Tuning an antibody against a Bacillota S4 domain protein

The starting design is an antibody Fv whose heavy-chain and light-chain loops share one face of an RNA-binding S4 domain-containing protein from Bacillota. All structures and binding changes described here are computed, and none has been checked by measurement.

Target sequence: MEKITISTPYIKLDQLLKWSGIVTDGSDAKILIQEGFVLVDDVQELRRGRKCYPDMVVTVKTPQDLKQLIVAKE

Starting design: VH: QVQLKQSGPGLVQPSQSLSITCTVSGFSLASYNIHWVRQSPGKGLEWLGVILSDGETRYNTPFTSRLSINKDNSKSQVFFKMNSLQSNDTAIYYCARRDLNERNWKTYWGQGTLVTVSA VL: DILLTQSPVILSVSPGERVSFSCRASQSVQSFLHWYQQRTNGSPRLLIKYASESASGIPSRFSGSGSGTDFTLSINSVESEDIADYYCQQIFSDVITFGAGTKLELK

The predicted pose of the binder on its target:
Amino acid sequence: MEKITISTPYIKLDQLLKWSGIVTDGSDAKILIQEGFVLVDDVQELRRGRKCYPDMVVTVKTPQDLKQLIVAKE
Amino acid sequence: QVQLKQSGPGLVQPSQSLSITCTVSGFSLASYNIHWVRQSPGKGLEWLGVILSDGETRYNTPFTSRLSINKDNSKSQVFFKMNSLQSNDTAIYYCARRDLNERNWKTYWGQGTLVTVSA
Amino acid sequence: DILLTQSPVILSVSPGERVSFSCRASQSVQSFLHWYQQRTNGSPRLLIKYASESASGIPSRFSGSGSGTDFTLSINSVESEDIADYYCQQIFSDVITFGAGTKLELK
Repeated sequence: MEKITISTPYIKLDQLLKWSGIVTDGSDAKILIQEGFVLVDDVQELRRGRKCYPDMVVTVKTPQDLKQLIVAKE
Repeated sequence: QVQLKQSGPGLVQPSQSLSITCTVSGFSLASYNIHWVRQSPGKGLEWLGVILSDGETRYNTPFTSRLSINKDNSKSQVFFKMNSLQSNDTAIYYCARRDLNERNWKTYWGQGTLVTVSA
Repeated sequence: DILLTQSPVILSVSPGERVSFSCRASQSVQSFLHWYQQRTNGSPRLLIKYASESASGIPSRFSGSGSGTDFTLSINSVESEDIADYYCQQIFSDVITFGAGTKLELK
């Protein structure tokens, strides 16, 4: 599980995927989220603007495995 | 300590509504999802729905027309309401929270509410 | 909705035996499948997350395997405290579903 540290109160889901390096741009993040490849705290999330607060776990479905991010405060 | 405490009537007449309140402590409802699950001898465990930390809801397909989940973060309460109960809705109803942190990876359950729909 | 079919309905074993529980999904859930244990009069307890990862505090005799549509929970040496119902759950789709369960009992 990769720890993603934020200095703000939250980060939007599409920005989190970009900042973590899972995708390189916002259109790729949008597609990944809207096609159902992303869960937030074990529930599928289709909204690219979902606010992710410290301690939330984001799981991304990949072709070979899953990738998990945990949001943390600086 | 994380706790989920359920309240609500246990005996329901056919075609009436079921209301259960899940009162939580030890965590903020603004930070965690609350799932609802029921269990009956005929169907085992059945996921009913979830209210997300931000208030968005998801319902299991058979329940979309008669199930409503709401919450009040300031009161630490989640409100489960299901309409038009019939005898096959007799079950133990649970609210539940998961912890997905690797150090605490487990599920916290309410004590359950036995709901009996009289014939 | 994704249907989970568990088999067999009942497993009867002696202490110390190895047992396996089967869960089959109606469509691929990749590795997004959890296993729960429920003892008589108890709440469901998470055993295995994401097909193969042990939950916190779960004895090492429990293991999970599989991906896609076919999943297995195993107990390599059954103990009397393992007498319970066992359920699989998929979290792949936005509608979460459980299997109907497999009862483990002693001979």

Numbering runs sequentially along each chain. Target D42 sits amid heavy-chain R98, which forms a salt bridge with it, and light-chain H34 and Y50, which hydrogen-bond to it. On one side, heavy-chain S53, D54 and E56 meet target R47 and R50. On the other, light-chain F32 lies against target L39, T59, K61 and L66. Each round mutates the template, the best design so far, and is judged against it.

The first round combines heavy-chain R98→S with light-chain Q30→Y and I91→K, and is predicted to weaken binding greatly. The variant has no reliable pose. Serine cannot replace the salt bridge to target D42, and lysine puts a charge where I91 rested against that residue, but the three effects cannot be separated. The template stays.

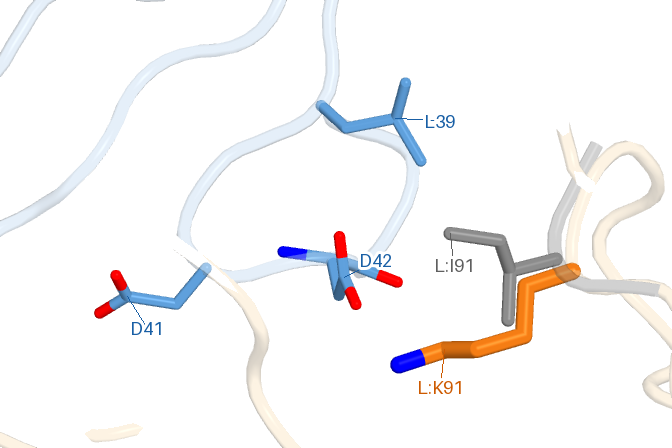
Light-chain I91→K, overlaid on the template's pose near target L39, D41 and D42, with the old side chain gray, the new one orange and target residues blue. These views use one predicted model apiece and draw its polar contacts as dashes; the discussion ignores those that don't recur across predictions.

Heavy-chain R103→E and light-chain D94→Q come next. They are predicted to strengthen binding, and both enter the template. Heavy-chain 103 has no lasting contact either way, light-chain 94 still rests on target Q44, and heavy-chain E56 and R58 lose polar bonds to the target. The contacts do not explain this gain.

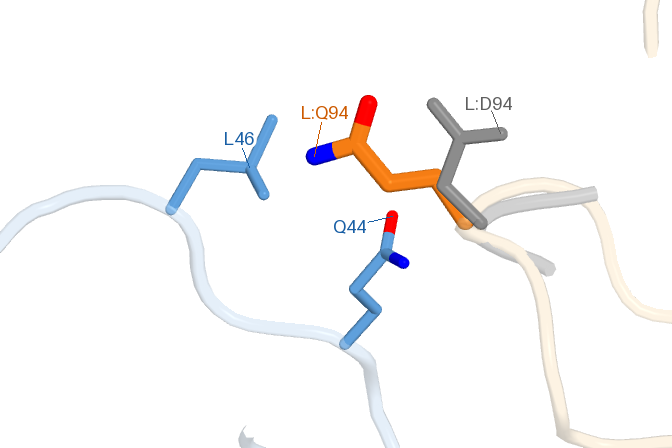
Light-chain D94→Q beside target Q44 and L46.

On its own, heavy-chain R98→Y is predicted to weaken binding sharply and is dropped. No dependable pose emerges. Tyrosine, like serine earlier, lacks the positive charge that paired with target D42, suggesting that this CDR-H3 salt bridge anchors the complex.

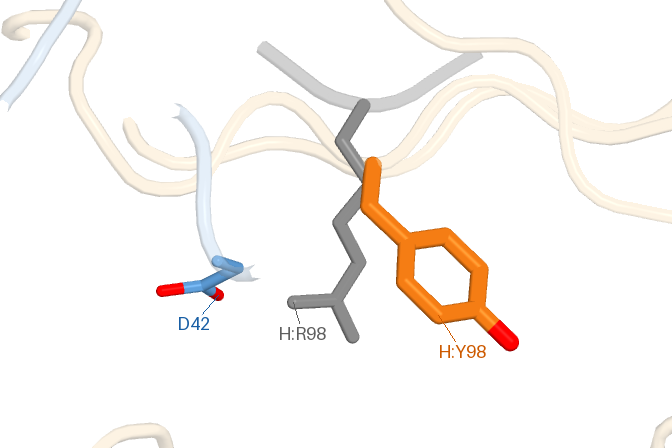
Heavy-chain R98→Y, overlaid on the template's pose at target D42.

Round four pairs heavy-chain S53→T with light-chain S93→K. The pair is predicted to weaken binding and is set aside. Heavy-chain S53 hydrogen-bonded to target R50, while light-chain S93 had no stable contact. A branched side chain might crowd that bond, but the pose is uncertain and the lysine could equally be responsible.

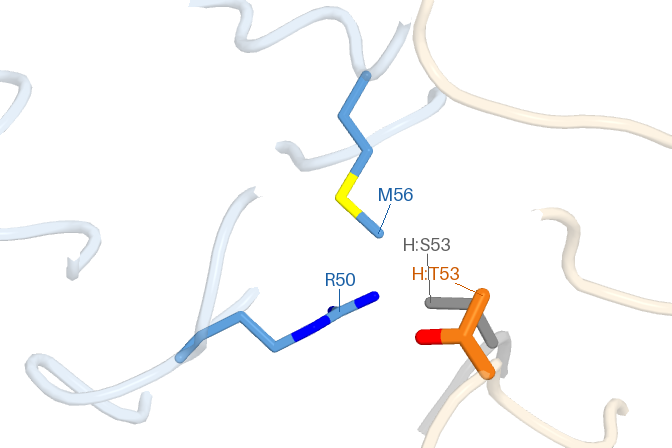
Heavy-chain S53→T, overlaid on the template's pose near target R50 and M56.

With heavy-chain D54→Y, binding is predicted to weaken greatly, so the template is unchanged. The variant cannot be placed with confidence. The CDR-H2 aspartate formed a salt bridge with target R47, and a bulky neutral ring is probably a poor partner for this positive patch.

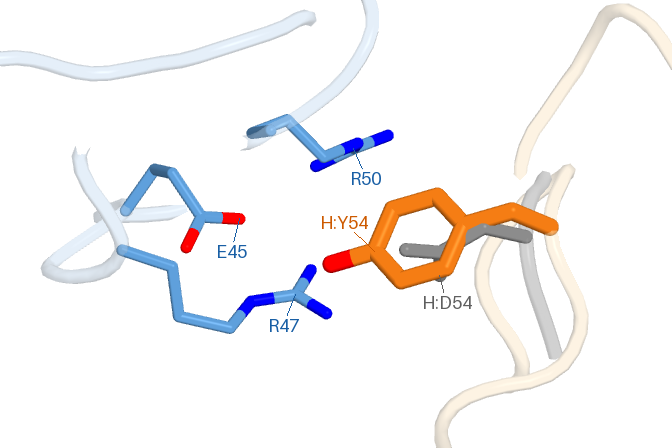
Heavy-chain D54→Y, overlaid on the template's pose near target E45, R47 and R50.

Light-chain Q30→D, in CDR-L1, is predicted to strengthen binding greatly and joins the template. Glutamine only grazed target K61 and T62. Aspartate forms a salt bridge with K61 and lies against both it and target F37, so charge pairing is the likely benefit. Neighbouring contacts shift too, with light-chain Y50 gaining a hydrogen bond to target T59.

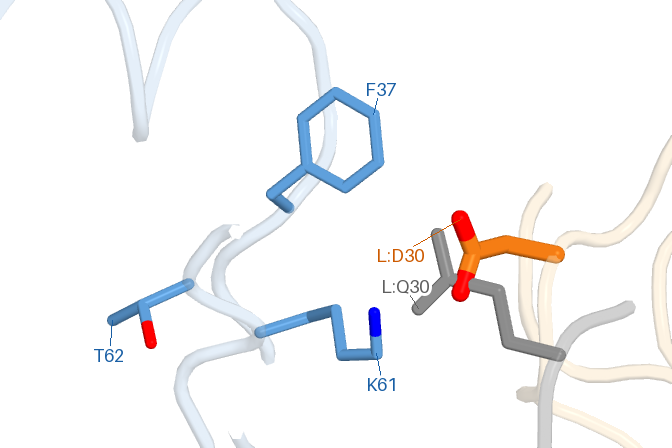
Light-chain Q30→D with target F37, K61 and T62.

Three heavy-chain mutations follow: S31→P, D54→E and R58→K. Together they are predicted to weaken binding, and none is kept. In the template, heavy-chain D54 now bridges both target R47 and R50. The longer glutamate keeps R47 but trades R50 for the backbone of target K51. Lysine gives up the arginine's hydrogen bond to the target Q44 backbone and rests on target V43, while proline merely brushes target M56. Either lost bond could contribute.

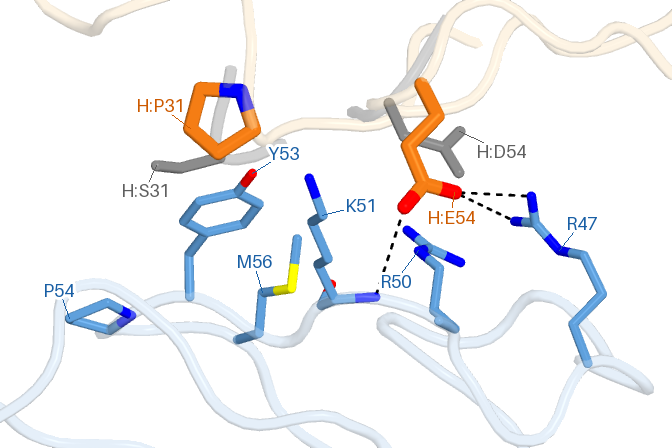
Heavy-chain D54→E and S31→P near target R47, R50, K51, Y53, P54 and M56.

Heavy-chain Y32→K is predicted to strengthen binding and is carried forward. The CDR-H1 tyrosine had no persistent contact, whereas lysine just reaches target D55. Attraction between opposite charges is a plausible cause, although the contact is faint in this model.

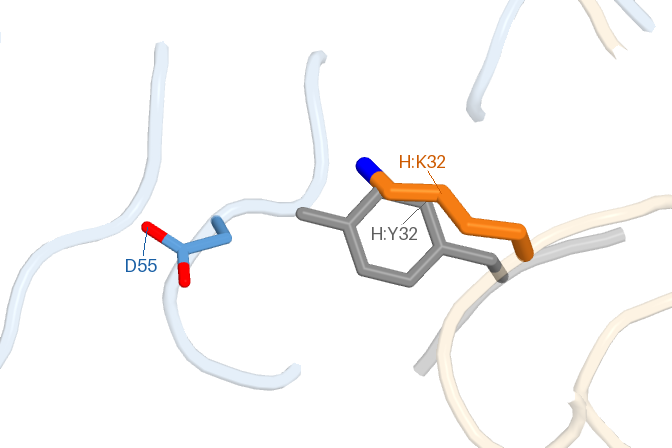
Heavy-chain Y32→K beside target D55.

Round nine tries heavy-chain S31→V with light-chain D30→R. Binding is predicted to weaken markedly, and the template holds. Valine makes only glancing contacts. Arginine lies against target F37 and K61, but replaces the salt bridge with a pairing of like charges, and several other light-chain contacts disappear. The charge reversal is the likelier cause, though it is not tested alone here.

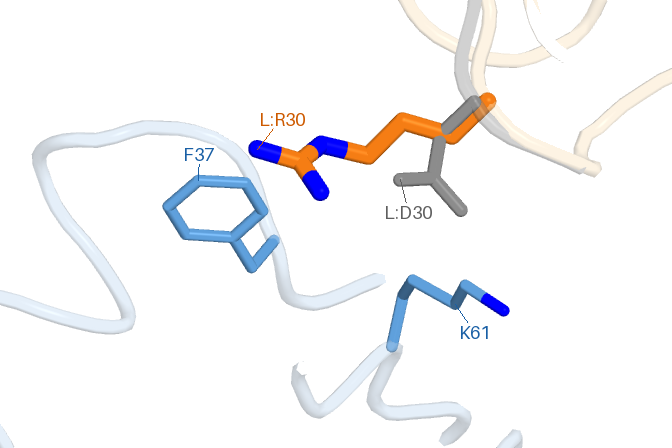
Light-chain D30→R with target F37 and K61.

Heavy-chain S53→Q, together with light-chain S93→K and Q94→V, is predicted to weaken binding greatly and is discarded. There is no trustworthy pose to inspect. By now, the template's light-chain Q94 hydrogen-bonds to the side chain and backbone of target Q44, and valine has no polar side chain to offer. The bond from heavy-chain S53 to target R50 is also at risk, so the cause remains open.

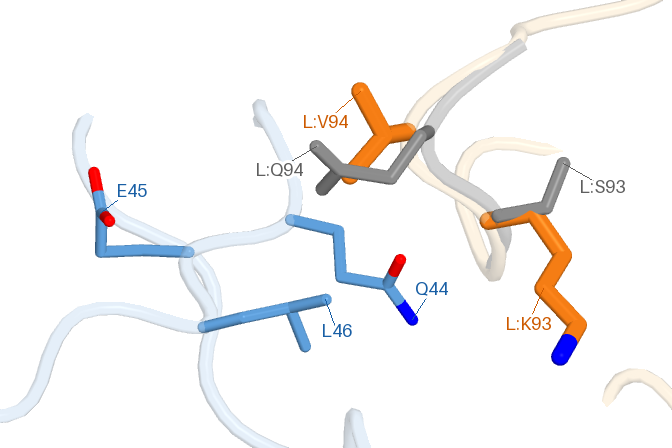
Light-chain Q94→V and S93→K, overlaid on the template's pose near target Q44, E45 and L46.

For light-chain F32→E, the prediction is much weaker binding, leaving the template as it is. The pose becomes uncertain. Phenylalanine covered target L39, K61 and L66. Glutamate might seem a match for the lysine, but a charge between two leucines probably serves this greasy surface badly.

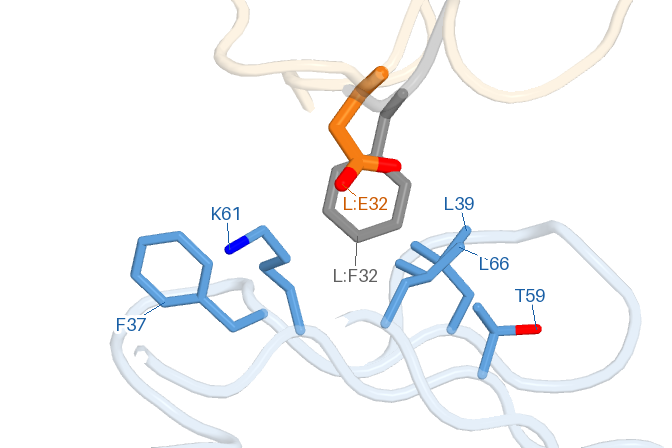
Light-chain F32→E, overlaid on the template's pose among target F37, L39, T59, K61 and L66.

Next, heavy-chain N33→L accompanies light-chain H34→F and F92→Y. The set is predicted to weaken binding greatly and is not retained. Leucine adds packing on target D41 and V43, but phenylalanine cannot make the histidine's hydrogen bond to target D42. Light-chain 92 leaves target F37, and light-chain Q94 loses hydrogen bonds to target Q44. The added packing apparently cannot offset these losses.

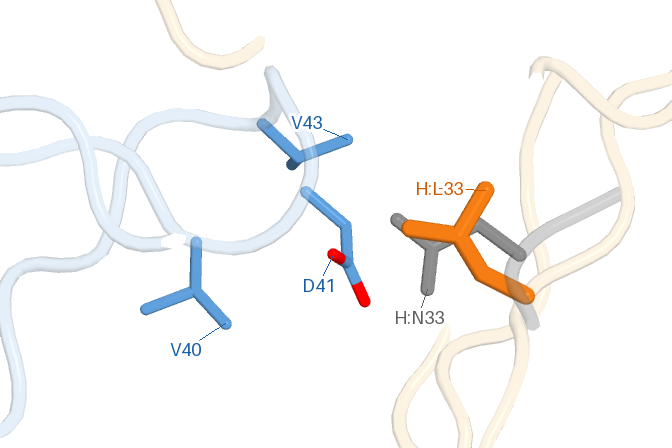
Heavy-chain N33→L near target V40, D41 and V43.

Heavy-chain S31→T is predicted to leave binding about the same, so the template keeps serine. Serine skimmed target D41, and threonine skims both D41 and M56. Such light contact probably contributes little.

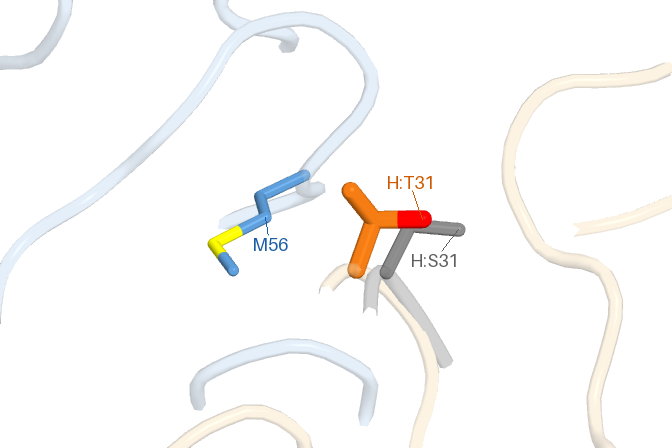
Heavy-chain S31→T beside target M56.

In CDR-L2, light-chain Y50→H is predicted to weaken binding and is passed over. Tyrosine hydrogen-bonded to target D42, T59 and Q68 while lying against T59 and L66. Histidine retains only the packing on L66, probably because its smaller ring lacks the reach of the tyrosine hydroxyl.

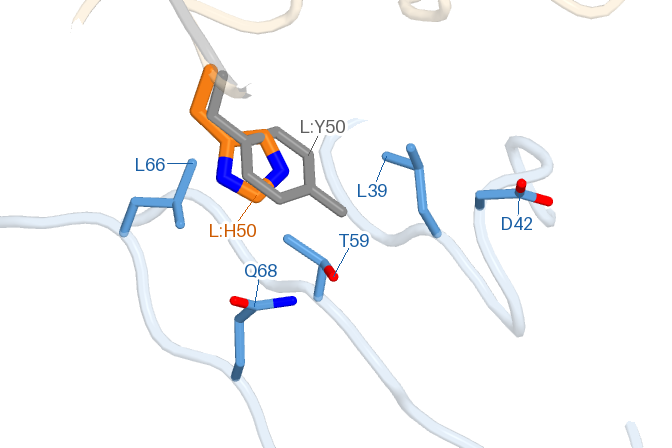
Light-chain Y50→H among target L39, D42, T59, L66 and Q68.

Round fifteen makes light-chain F32→W, which is predicted to weaken binding sharply. The template stands. Tryptophan keeps the phenylalanine's contacts and adds target T59, yet light-chain F92 comes off target F37 and light-chain Q94 loses hydrogen bonds to target Q44. The larger ring may displace the neighbouring CDR-L3 loop.

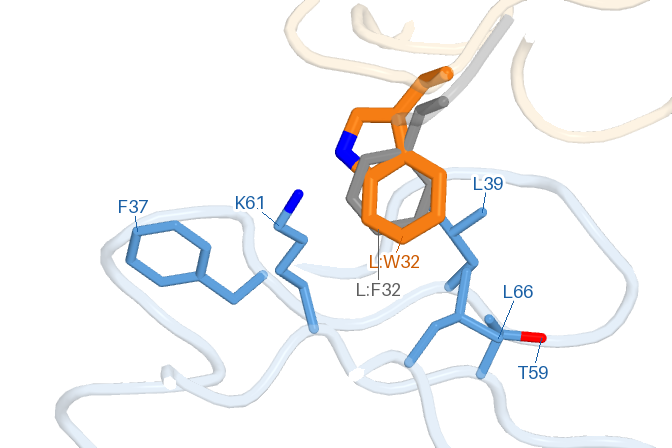
Light-chain F32→W among target F37, L39, T59, K61 and L66.

Heavy-chain S31→T and N33→S, combined with light-chain S31→I, are predicted to strengthen binding, and all three enter the template. Each position previously only grazed the target. Now threonine rests on target M56, the backbone of heavy-chain S33 hydrogen-bonds to target D41, and isoleucine lies against target K61 and L66. Threonine alone was neutral, so the gain probably comes from the other mutations or from the combination.

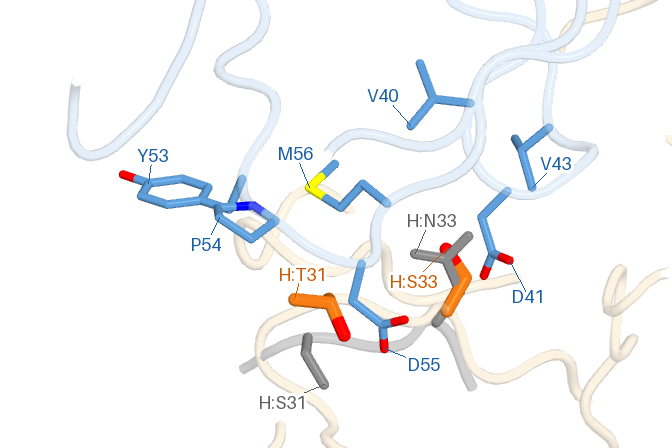
Heavy-chain S31→T and N33→S near target V40, D41, V43, Y53, P54, D55 and M56.

Light-chain F32→I is predicted to weaken binding greatly and is left out. Isoleucine keeps target L39 but no longer reaches K61 or L66, and heavy-chain D54 loses its salt bridge to target R50. Given the glutamate and tryptophan results, this site seems to need phenylalanine's size and flat shape as well as its hydrophobicity.

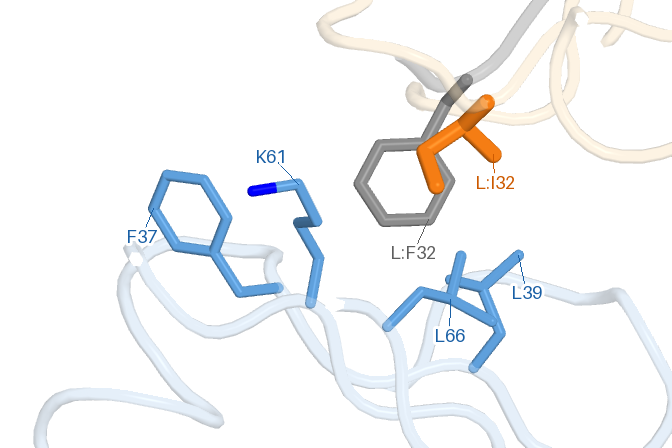
Light-chain F32→I among target F37, L39, K61 and L66.

The best design carries heavy-chain S31→T, Y32→K, N33→S and R103→E, and light-chain Q30→D, S31→I and D94→Q. It is predicted to bind much more strongly than the starting design. Its interface is modelled with confidence, and heavy-chain K32 now forms a salt bridge with target D55.

Final design: VH: QVQLKQSGPGLVQPSQSLSITCTVSGFSLATKSIHWVRQSPGKGLEWLGVILSDGETRYNTPFTSRLSINKDNSKSQVFFKMNSLQSNDTAIYYCARRDLNEENWKTYWGQGTLVTVSA VL: DILLTQSPVILSVSPGERVSFSCRASQSVDIFLHWYQQRTNGSPRLLIKYASESASGIPSRFSGSGSGTDFTLSINSVESEDIADYYCQQIFSQVITFGAGTKLELK

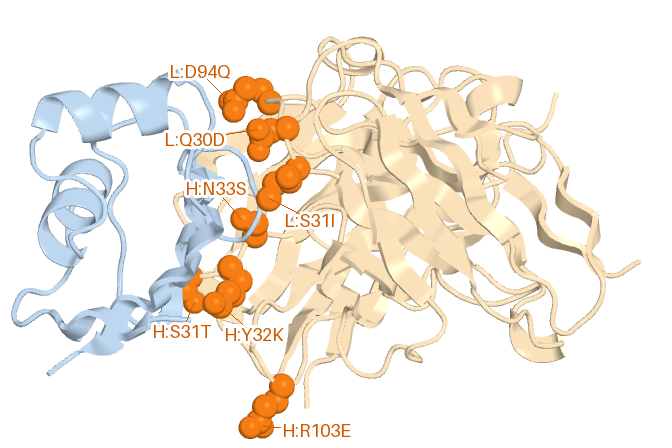
The whole final complex, with the target pale blue, the antibody pale orange and side chains that differ from the start shown as orange spheres.

For this target, the predictions favor matched charges: arginine at heavy-chain 98 for target D42, aspartate at heavy-chain 54 for target R47 and R50, aspartate at light-chain 30 for target K61, and lysine at heavy-chain 32 for target D55. They also favor phenylalanine at light-chain 32, over target L39 and L66, and tyrosine at light-chain 50 for its hydrogen bonding. Support for light-chain H34, I31 and Q94 and heavy-chain S33 and S53 is less direct, since they change only in combinations. The models argue against removing or reversing the paired charges, replacing polar partners of target D42 and Q44 with greasy side chains, and resizing the light-chain aromatic rings, even when a larger ring touches more of the target.